# Designing a minibinder against a TIGR03067 domain-containing protein

The binder covered a largely acidic surface of its target, a TIGR03067 domain-containing protein from Hyphomicrobiales, made up of exposed strands and neighboring loops. All structures and all gains or losses in binding described here were computed, and none was checked by experiment.

Target sequence: MKYAAFIAALLIAAPAAAQEIPSLLGTWKGASDGLGKQDGWVTGPVTLVVTEQRGRSFKARITYASPKGGEQNEDLVGTLAPDGASIYLAGDDGIHIAALKGGILDACYLEPGDNDGLAVCSRLQKQP

Starting binder, 92 residues: QLARTEEARFVRKVIRRYARSVGMGTDVRVGEEPDPTALGINAWVDDEHLRVRIRVSEDNETKFRLSREEVERVSLDEFLARLKREVRRAQQ

Structure prediction before any mutation:
């Protein structure tokens, strides 16, 4: 006789307007590339650690290597914009403008100054 | 509150900029002391003092502090001269 495929009716209450806030928690690593008026051409490894997140807001710490063997460190506060992709971080000296896409965090740091401005970008990947 | 003053923000920035210019590490915080074993020019500010630890090796470090009044009155040149002097001491 005949075989009939049965499609069950889906009773899915789609959460309209449900907004997924991604977890940024963890360690993000990559390489920086940039230029500063005082620092010159800048390259090197970068680590961003997101240590706490409450909704769209988070605390982070950025670390990058010093040429003389120390670490440069700064605590940051950050936020994920309502679009779910734009990320902004504030430090004491400058700002990071970033975008999250496909698990990759592309960030640029801008530090204005009196003849000492700095612009540096990094592509960061979340570590396991 | 010293940590919230414009003067304290300024000296913290001077510390970070100087450390970068001479290729030393740095960790400058409000409230909490940074890792005391970290190499570089490290600092923290609480309500009453700016504290600076300069550590060039496991065995070589110097420390100094400025009170709120000292932070409020120090010039850029004076503070940079202090930083340079203390870095030299730590390197000896």
């Amino acid at each position: 006789m005949k075989y009939a495929a049965f499609i069950a009716a889906l009773l899915i209450a789609a959460p309209a307007a449900a907004q997924e806030i991604p977890s940024l928690l963890g360690t993000w690593k990559g390489a920086s590339d940039g230029l500063g008026k005082q620092d010159g051409w800048v390259t090197g490894p970068v680590t961003l650690v997101v240590t706490e997140q409450r909704g769209r807001s988070f605390k982070a710490r950025i670390t990058y290597a010093s040429p003389k063997g120390g670490e440069q460190n700064e605590d940051l506060v950050g936020t994920l914009a309502p679009d779910g992709a734009s990320i902004y971080l504030a430090g004491d000296d400058g700002i990071h403008i970033a975008a999250l896409k496909g698990g990759i965090l592309d960030a640029c740091y801008l530090e204005p100054g009196d003849n000492d401005g700095l612009a540096v970008c990094s592509r960061l990947q979340k570590q396991p | 509150q010293l940590a919230r003053t414009e003067e304290a923000r300024f000296v913290r920035k001077v510390i970070r900029r100087y450390a970068r210019s001479v290729g030393m590490g740095t960790d400058v915080r409000v409230g909490e002391e940074p890792d005391p074993t970290a190499l570089g020019i490290n600092a923290w500010v609480d309500d009453e003092h700016l504290r600076v630890r300069i550590r060039v090796s496991e065995d070589n470090e110097t420390k100094f502090r400025l009170s709120r009044e000292e932070v409020e009155r120090v010039s850029l040149d004076e503070f940079l001269a202090r930083l340079k002097r203390e870095v030299r001491r730590a390197q000896q």

Initially, the binder's first helix faced target D92, D93, E111 and D116. A loop led into its first strand, which ran alongside target E71 to N73 and passed R61. Each variant was made from, and compared with, the best design so far, called the incumbent. All replacements were in the binder.

## The first helix and the start of the strand

K13S+T26S was predicted to be advantageous and became the incumbent. In the helix, K13 had rested against target D93, whereas serine hydrogen-bonded to it. In the strand, S26 kept threonine's backbone bonds to target E71 and N73 and exchanged packing against Q72 for a hydrogen bond. Binder R16 also gained a salt bridge to target E74. Small hydroxyl side chains seemed to suit these polar partners, though neither replacement was tested alone.

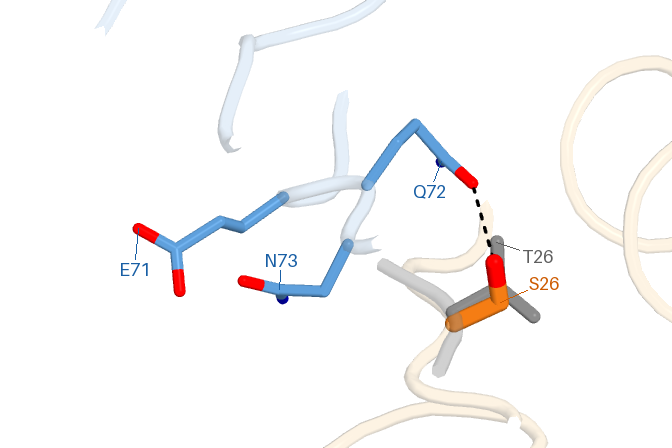
T26S beside target E71, Q72 and N73, with the old side chain gray, the new one orange and target residues blue. Each close-up shows one of several predicted models, with close polar atoms joined by dashes; the discussion ignores those that don't recur across predictions.

R20H was expected to hurt badly. The helix arginine had formed a salt bridge with target E111, hydrogen-bonded to Y64 and lain against Q72. With histidine, which is shorter and mostly neutral, no reliable complex emerged, suggesting that reach and charge mattered here.

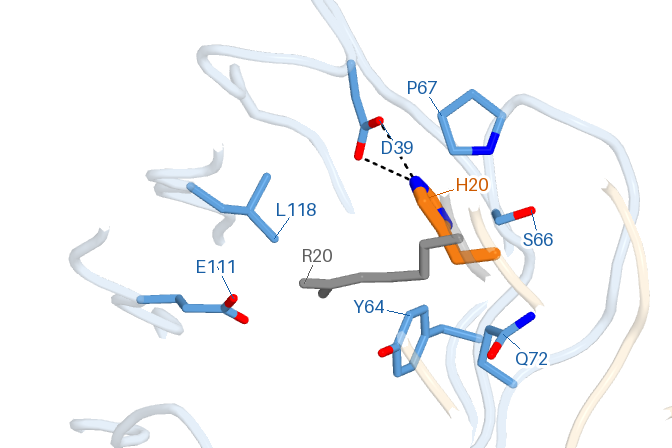
R20H with target Y64, S66, Q72 and E111.

R17Q+S26H was predicted to be severely damaging. Binder R17 had paired with target D93, E111 and D116. Glutamine removed that charge, while histidine put a ring in place of the small serine beside target Q72. The binder's placement became uncertain, and either replacement could have been responsible.

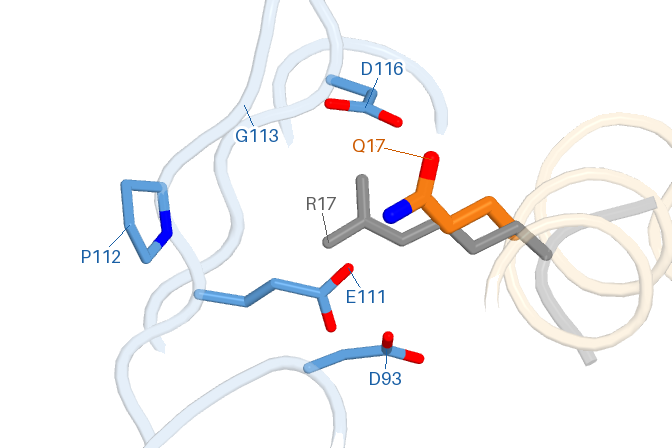
R17Q near target D93, E111 and D116.

For S13Q+S26E, too, the predicted damage was large, and no dependable binding mode was found. Both serines gave way to longer side chains, putting their hydrogen bonds to target D93 and Q72 at risk. Glutamate may also have been repelled by target E71.

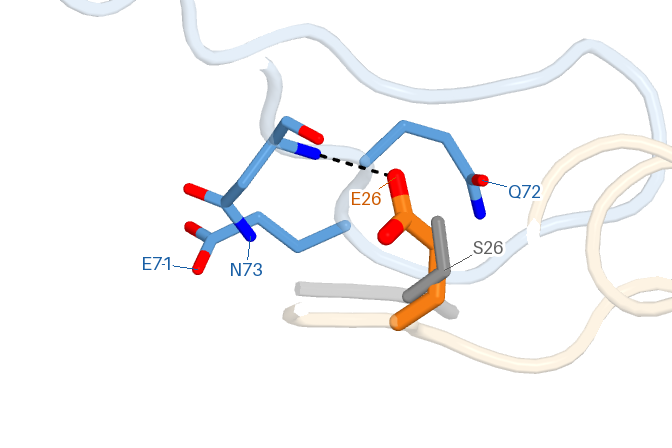
S26E alongside target E71, Q72 and N73.

## The connecting loop and the helix arginines

G25R was expected to help and was carried forward. The loop glycine had only grazed target G70 to Q72, but arginine lay against E71 and formed a salt bridge with it. Engaging this carboxylate plausibly outweighed the loss of the hydrogen bond between binder R20 and target Y64.

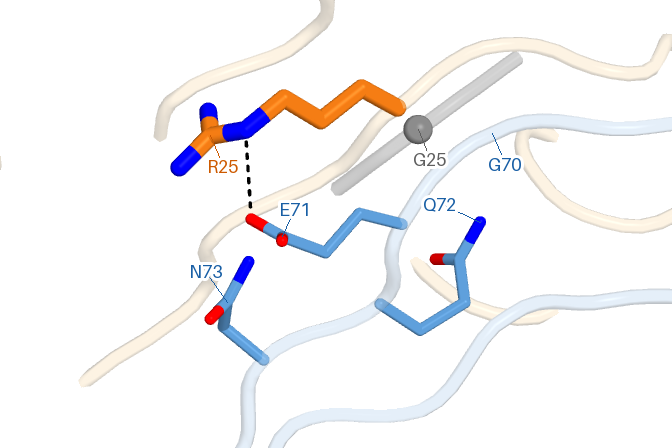
G25R next to target G70, E71 and Q72.

R17T+R20V was predicted to be highly damaging. Between them, the arginines had formed salt bridges to target D93, E111 and D116, and the variant could not be placed with confidence. Threonine and valine are short, uncharged and branched near the backbone, so they probably served both the acidic patch and the helix poorly.

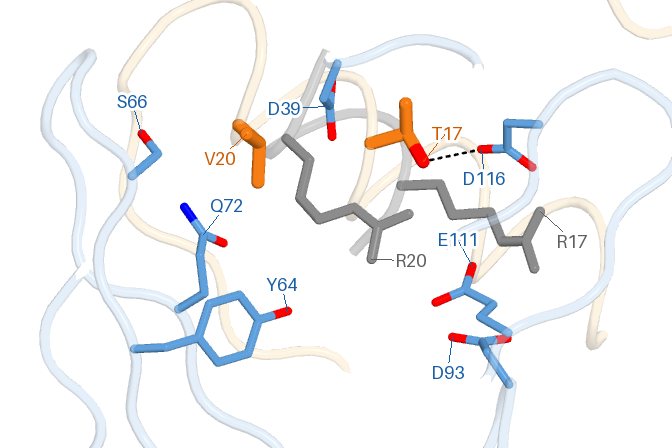
R17T+R20V facing target S66, Q72, D93, E111 and D116.

R25Q+V30A was expected to hurt. Glutamine still lay against target E71 but could not keep the salt bridge, while binder position 30 only skimmed target D75 with either side chain. The lost charge was the likelier cause, in keeping with G25R.

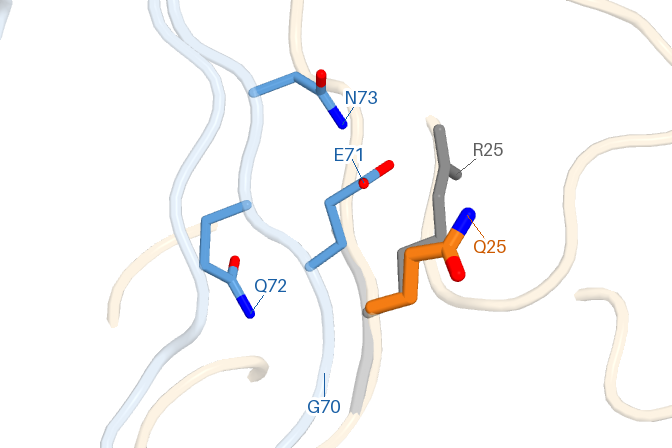
R25Q beside target E71 and Q72.

## The strand near target R61 and the helix near target E74

D27S was predicted to be damaging. The strand aspartate had paired with target R61 and leaned on N73; serine lost the salt bridge and hardly reached N73. New bonds from binder residues 28 to 30 to target N73 and D75 did not compensate, suggesting that this basic spot favored an acidic partner.

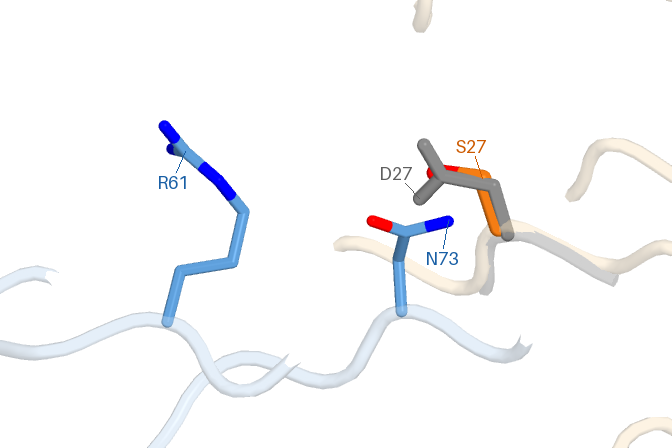
D27S with target R61 and N73.

R9Q+R16Y was also expected to hurt. Q9 stayed against target D92 but lost arginine's hydrogen bond to its backbone. Y16 gave up salt bridges to target E74, D92 and D93, instead hydrogen-bonding to Y64 and nestling against Y64, Q72 and E74. The cost could not be assigned to either helix position.

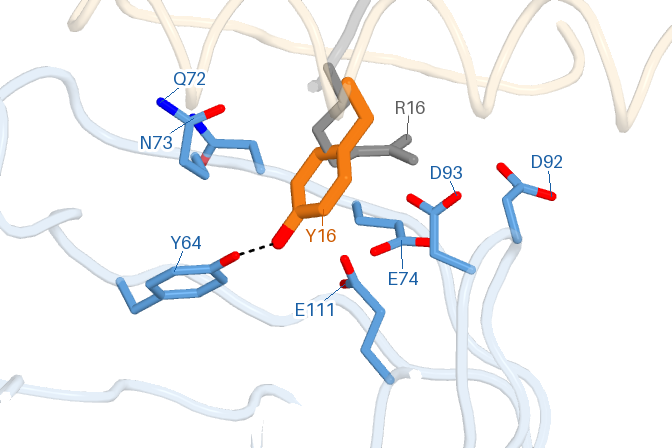
R16Y among target Y64, Q72, E74, D92 and D93.

R16A+S21N was predicted to be advantageous and became the incumbent. Alanine surrendered the same salt bridges and scarcely met the target, while N21, also in the helix, kept the backbone hydrogen bond to target K68. Farther along, binder V28 gained backbone pairing with target N73, V30 bonded through its backbone to D75, and R29 settled against R61. A smaller residue at 16 may have let the strand seat more fully, although similar bonds had appeared in rejected variants. The R16 salt bridges were evidently dispensable in this combination.

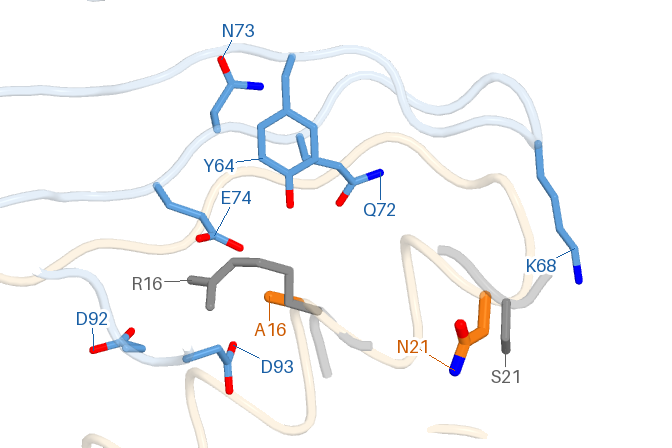
R16A+S21N with target K68, Q72, E74, D92 and D93.

R29I was expected to hurt greatly. The strand arginine had packed against target R61 despite their like charges, whereas isoleucine made only glancing contact with R61 and D75. The backbone bonds from binder V28 and V30 to target N73 and D75 vanished too. The long side chain may have held this end of the strand in place, a benefit that charge alone would not have suggested.

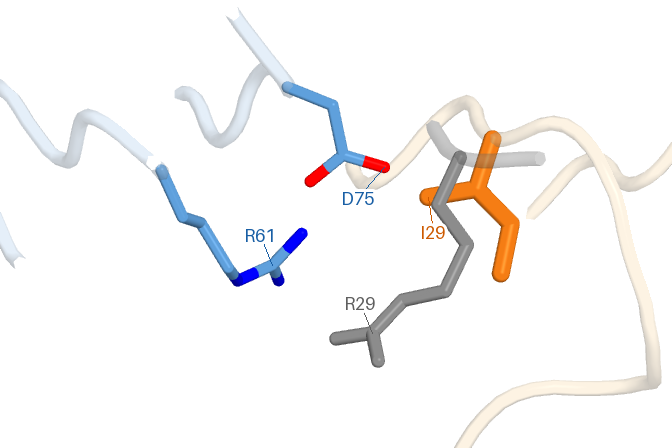
R29I near target R61 and D75.

## The helix face and the loop–strand junction

F10R+R17H was expected to help, and both replacements were kept. Binder position 10 had no persistent target contact before or after. H17 traded arginine's salt bridges for packing against target D93 and hydrogen bonds to E111 and D116, so a polar ring could apparently serve this site. R10 may have contributed by adding positive charge near an acidic target, but the shares were not separable.

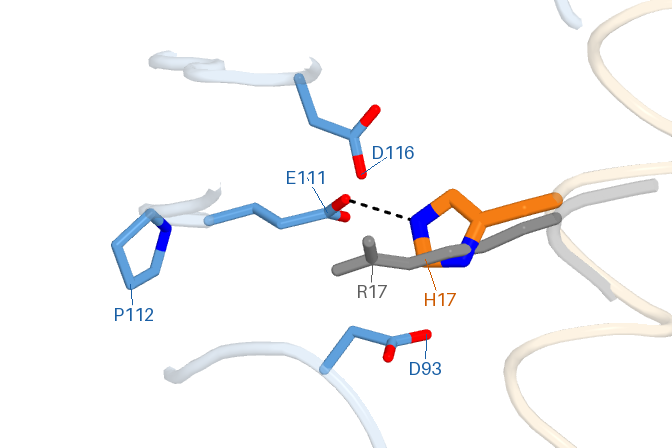
R17H with target D93, E111 and D116.

R9F+R20I was predicted to be very damaging, leaving no trustworthy model of the complex. Binder R9 had bonded to the backbone of target D92 and paired with D93, while R20 had lain against S66 and paired with E111. Hydrophobic side chains could supply none of those polar bonds, a likely reason for the loss.

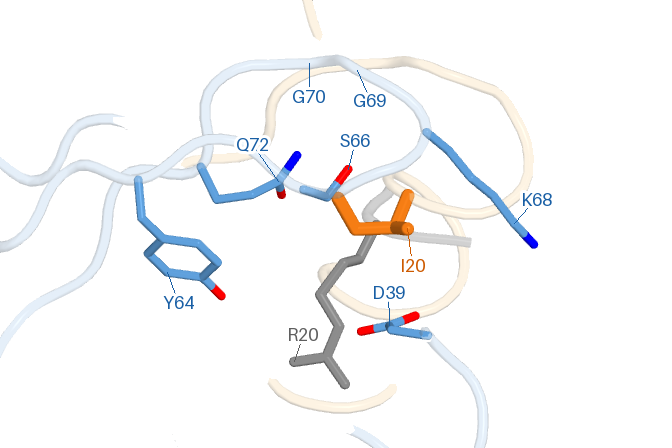
R20I, superimposed on the earlier design's pose, near target Y64, S66 and Q72.

R9M+H17N was expected to hurt. Methionine retained packing against target D92 but neither of arginine's polar bonds. Asparagine only brushed target D93, E111 and N115, losing histidine's hydrogen bonds. Either loss might have explained the result.

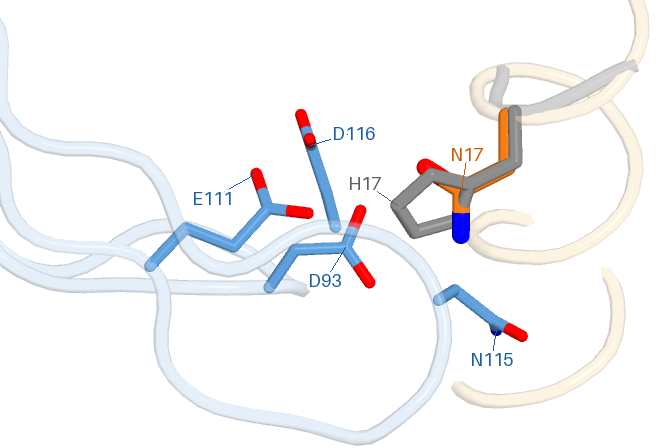
H17N near target D93, E111, N115 and D116.

R20H, tried on this later incumbent, was again predicted to be damaging, though less severely. This time histidine found a place against target D39 and S66, hydrogen-bonding to both, and binder G23 paired with the backbone of target G70. These contacts apparently did not make up for the missing salt bridge to target E111.

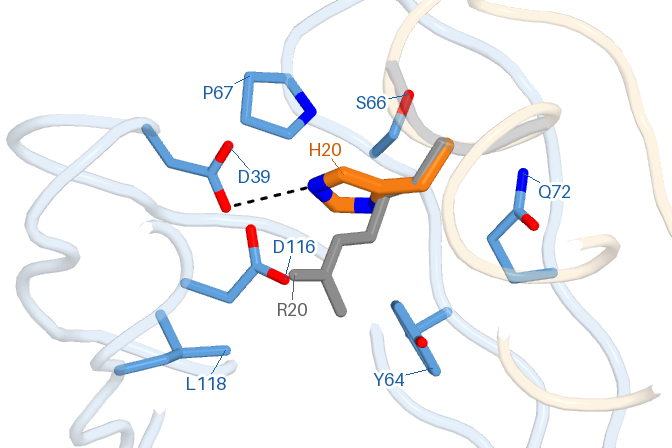
R20H with target D39, Y64, S66 and Q72.

R25P+V28I was expected to hurt. Proline rested against target G70 and gave up the packing and salt bridge with E71, while I28 preserved valine's backbone bonds to target R61 and N73. The contacts pointed to position 25, where proline would also have constrained the loop.

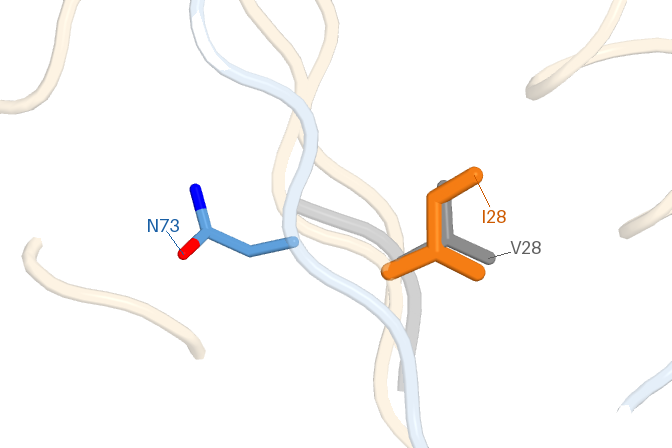
V28I beside target N73.

## The complete interface

The best design overall was the incumbent established by F10R+R17H, carrying F10R+K13S+R16A+R17H+S21N+G25R+T26S. It was predicted to bind far better than the starting design, and its interface was modelled with confidence.

Final binder: QLARTEEARRVRSVIAHYARNVGMRSDVRVGEEPDPTALGINAWVDDEHLRVRIRVSEDNETKFRLSREEVERVSLDEFLARLKREVRRAQQ

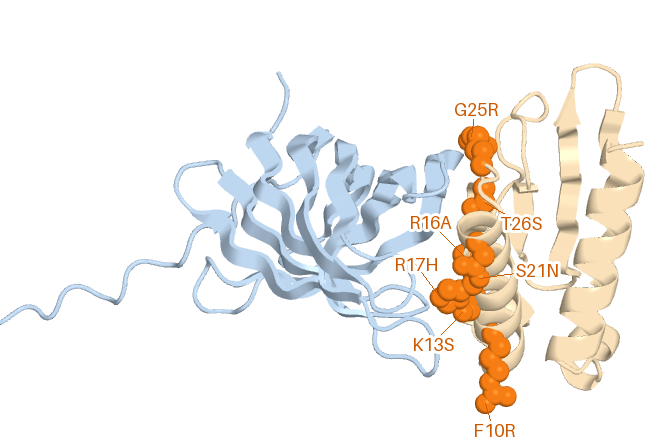
The final complex, with the target pale blue, the binder pale orange and side chains that differ from the start shown as orange spheres.

On the binder's helix, the predictions favored a long, positive side chain at 20 to reach target E111. Position 9 was best served by arginine, which joined R12 at the target's D92–D93 loop. The preferred design also had a small hydroxyl at 13 for target D93, histidine at 17 for E111 and D116, and alanine at 16, though these choices were tested only in pairs.

In the binder's loop and strand, the predictions favored arginine at 25 for target E71, a small serine at 26 beside Q72, and both aspartate at 27 and arginine at 29 against R61. Backbone bonds along target E71 to D75 completed the interface.

The predictions argued against hydrophobic residues at binder positions 9, 20 and 29, histidine at 20, larger side chains at 26, and removing the charge at 25 or 27. On this acidic surface, the placement of each polar group appeared to matter more than the number of salt bridges.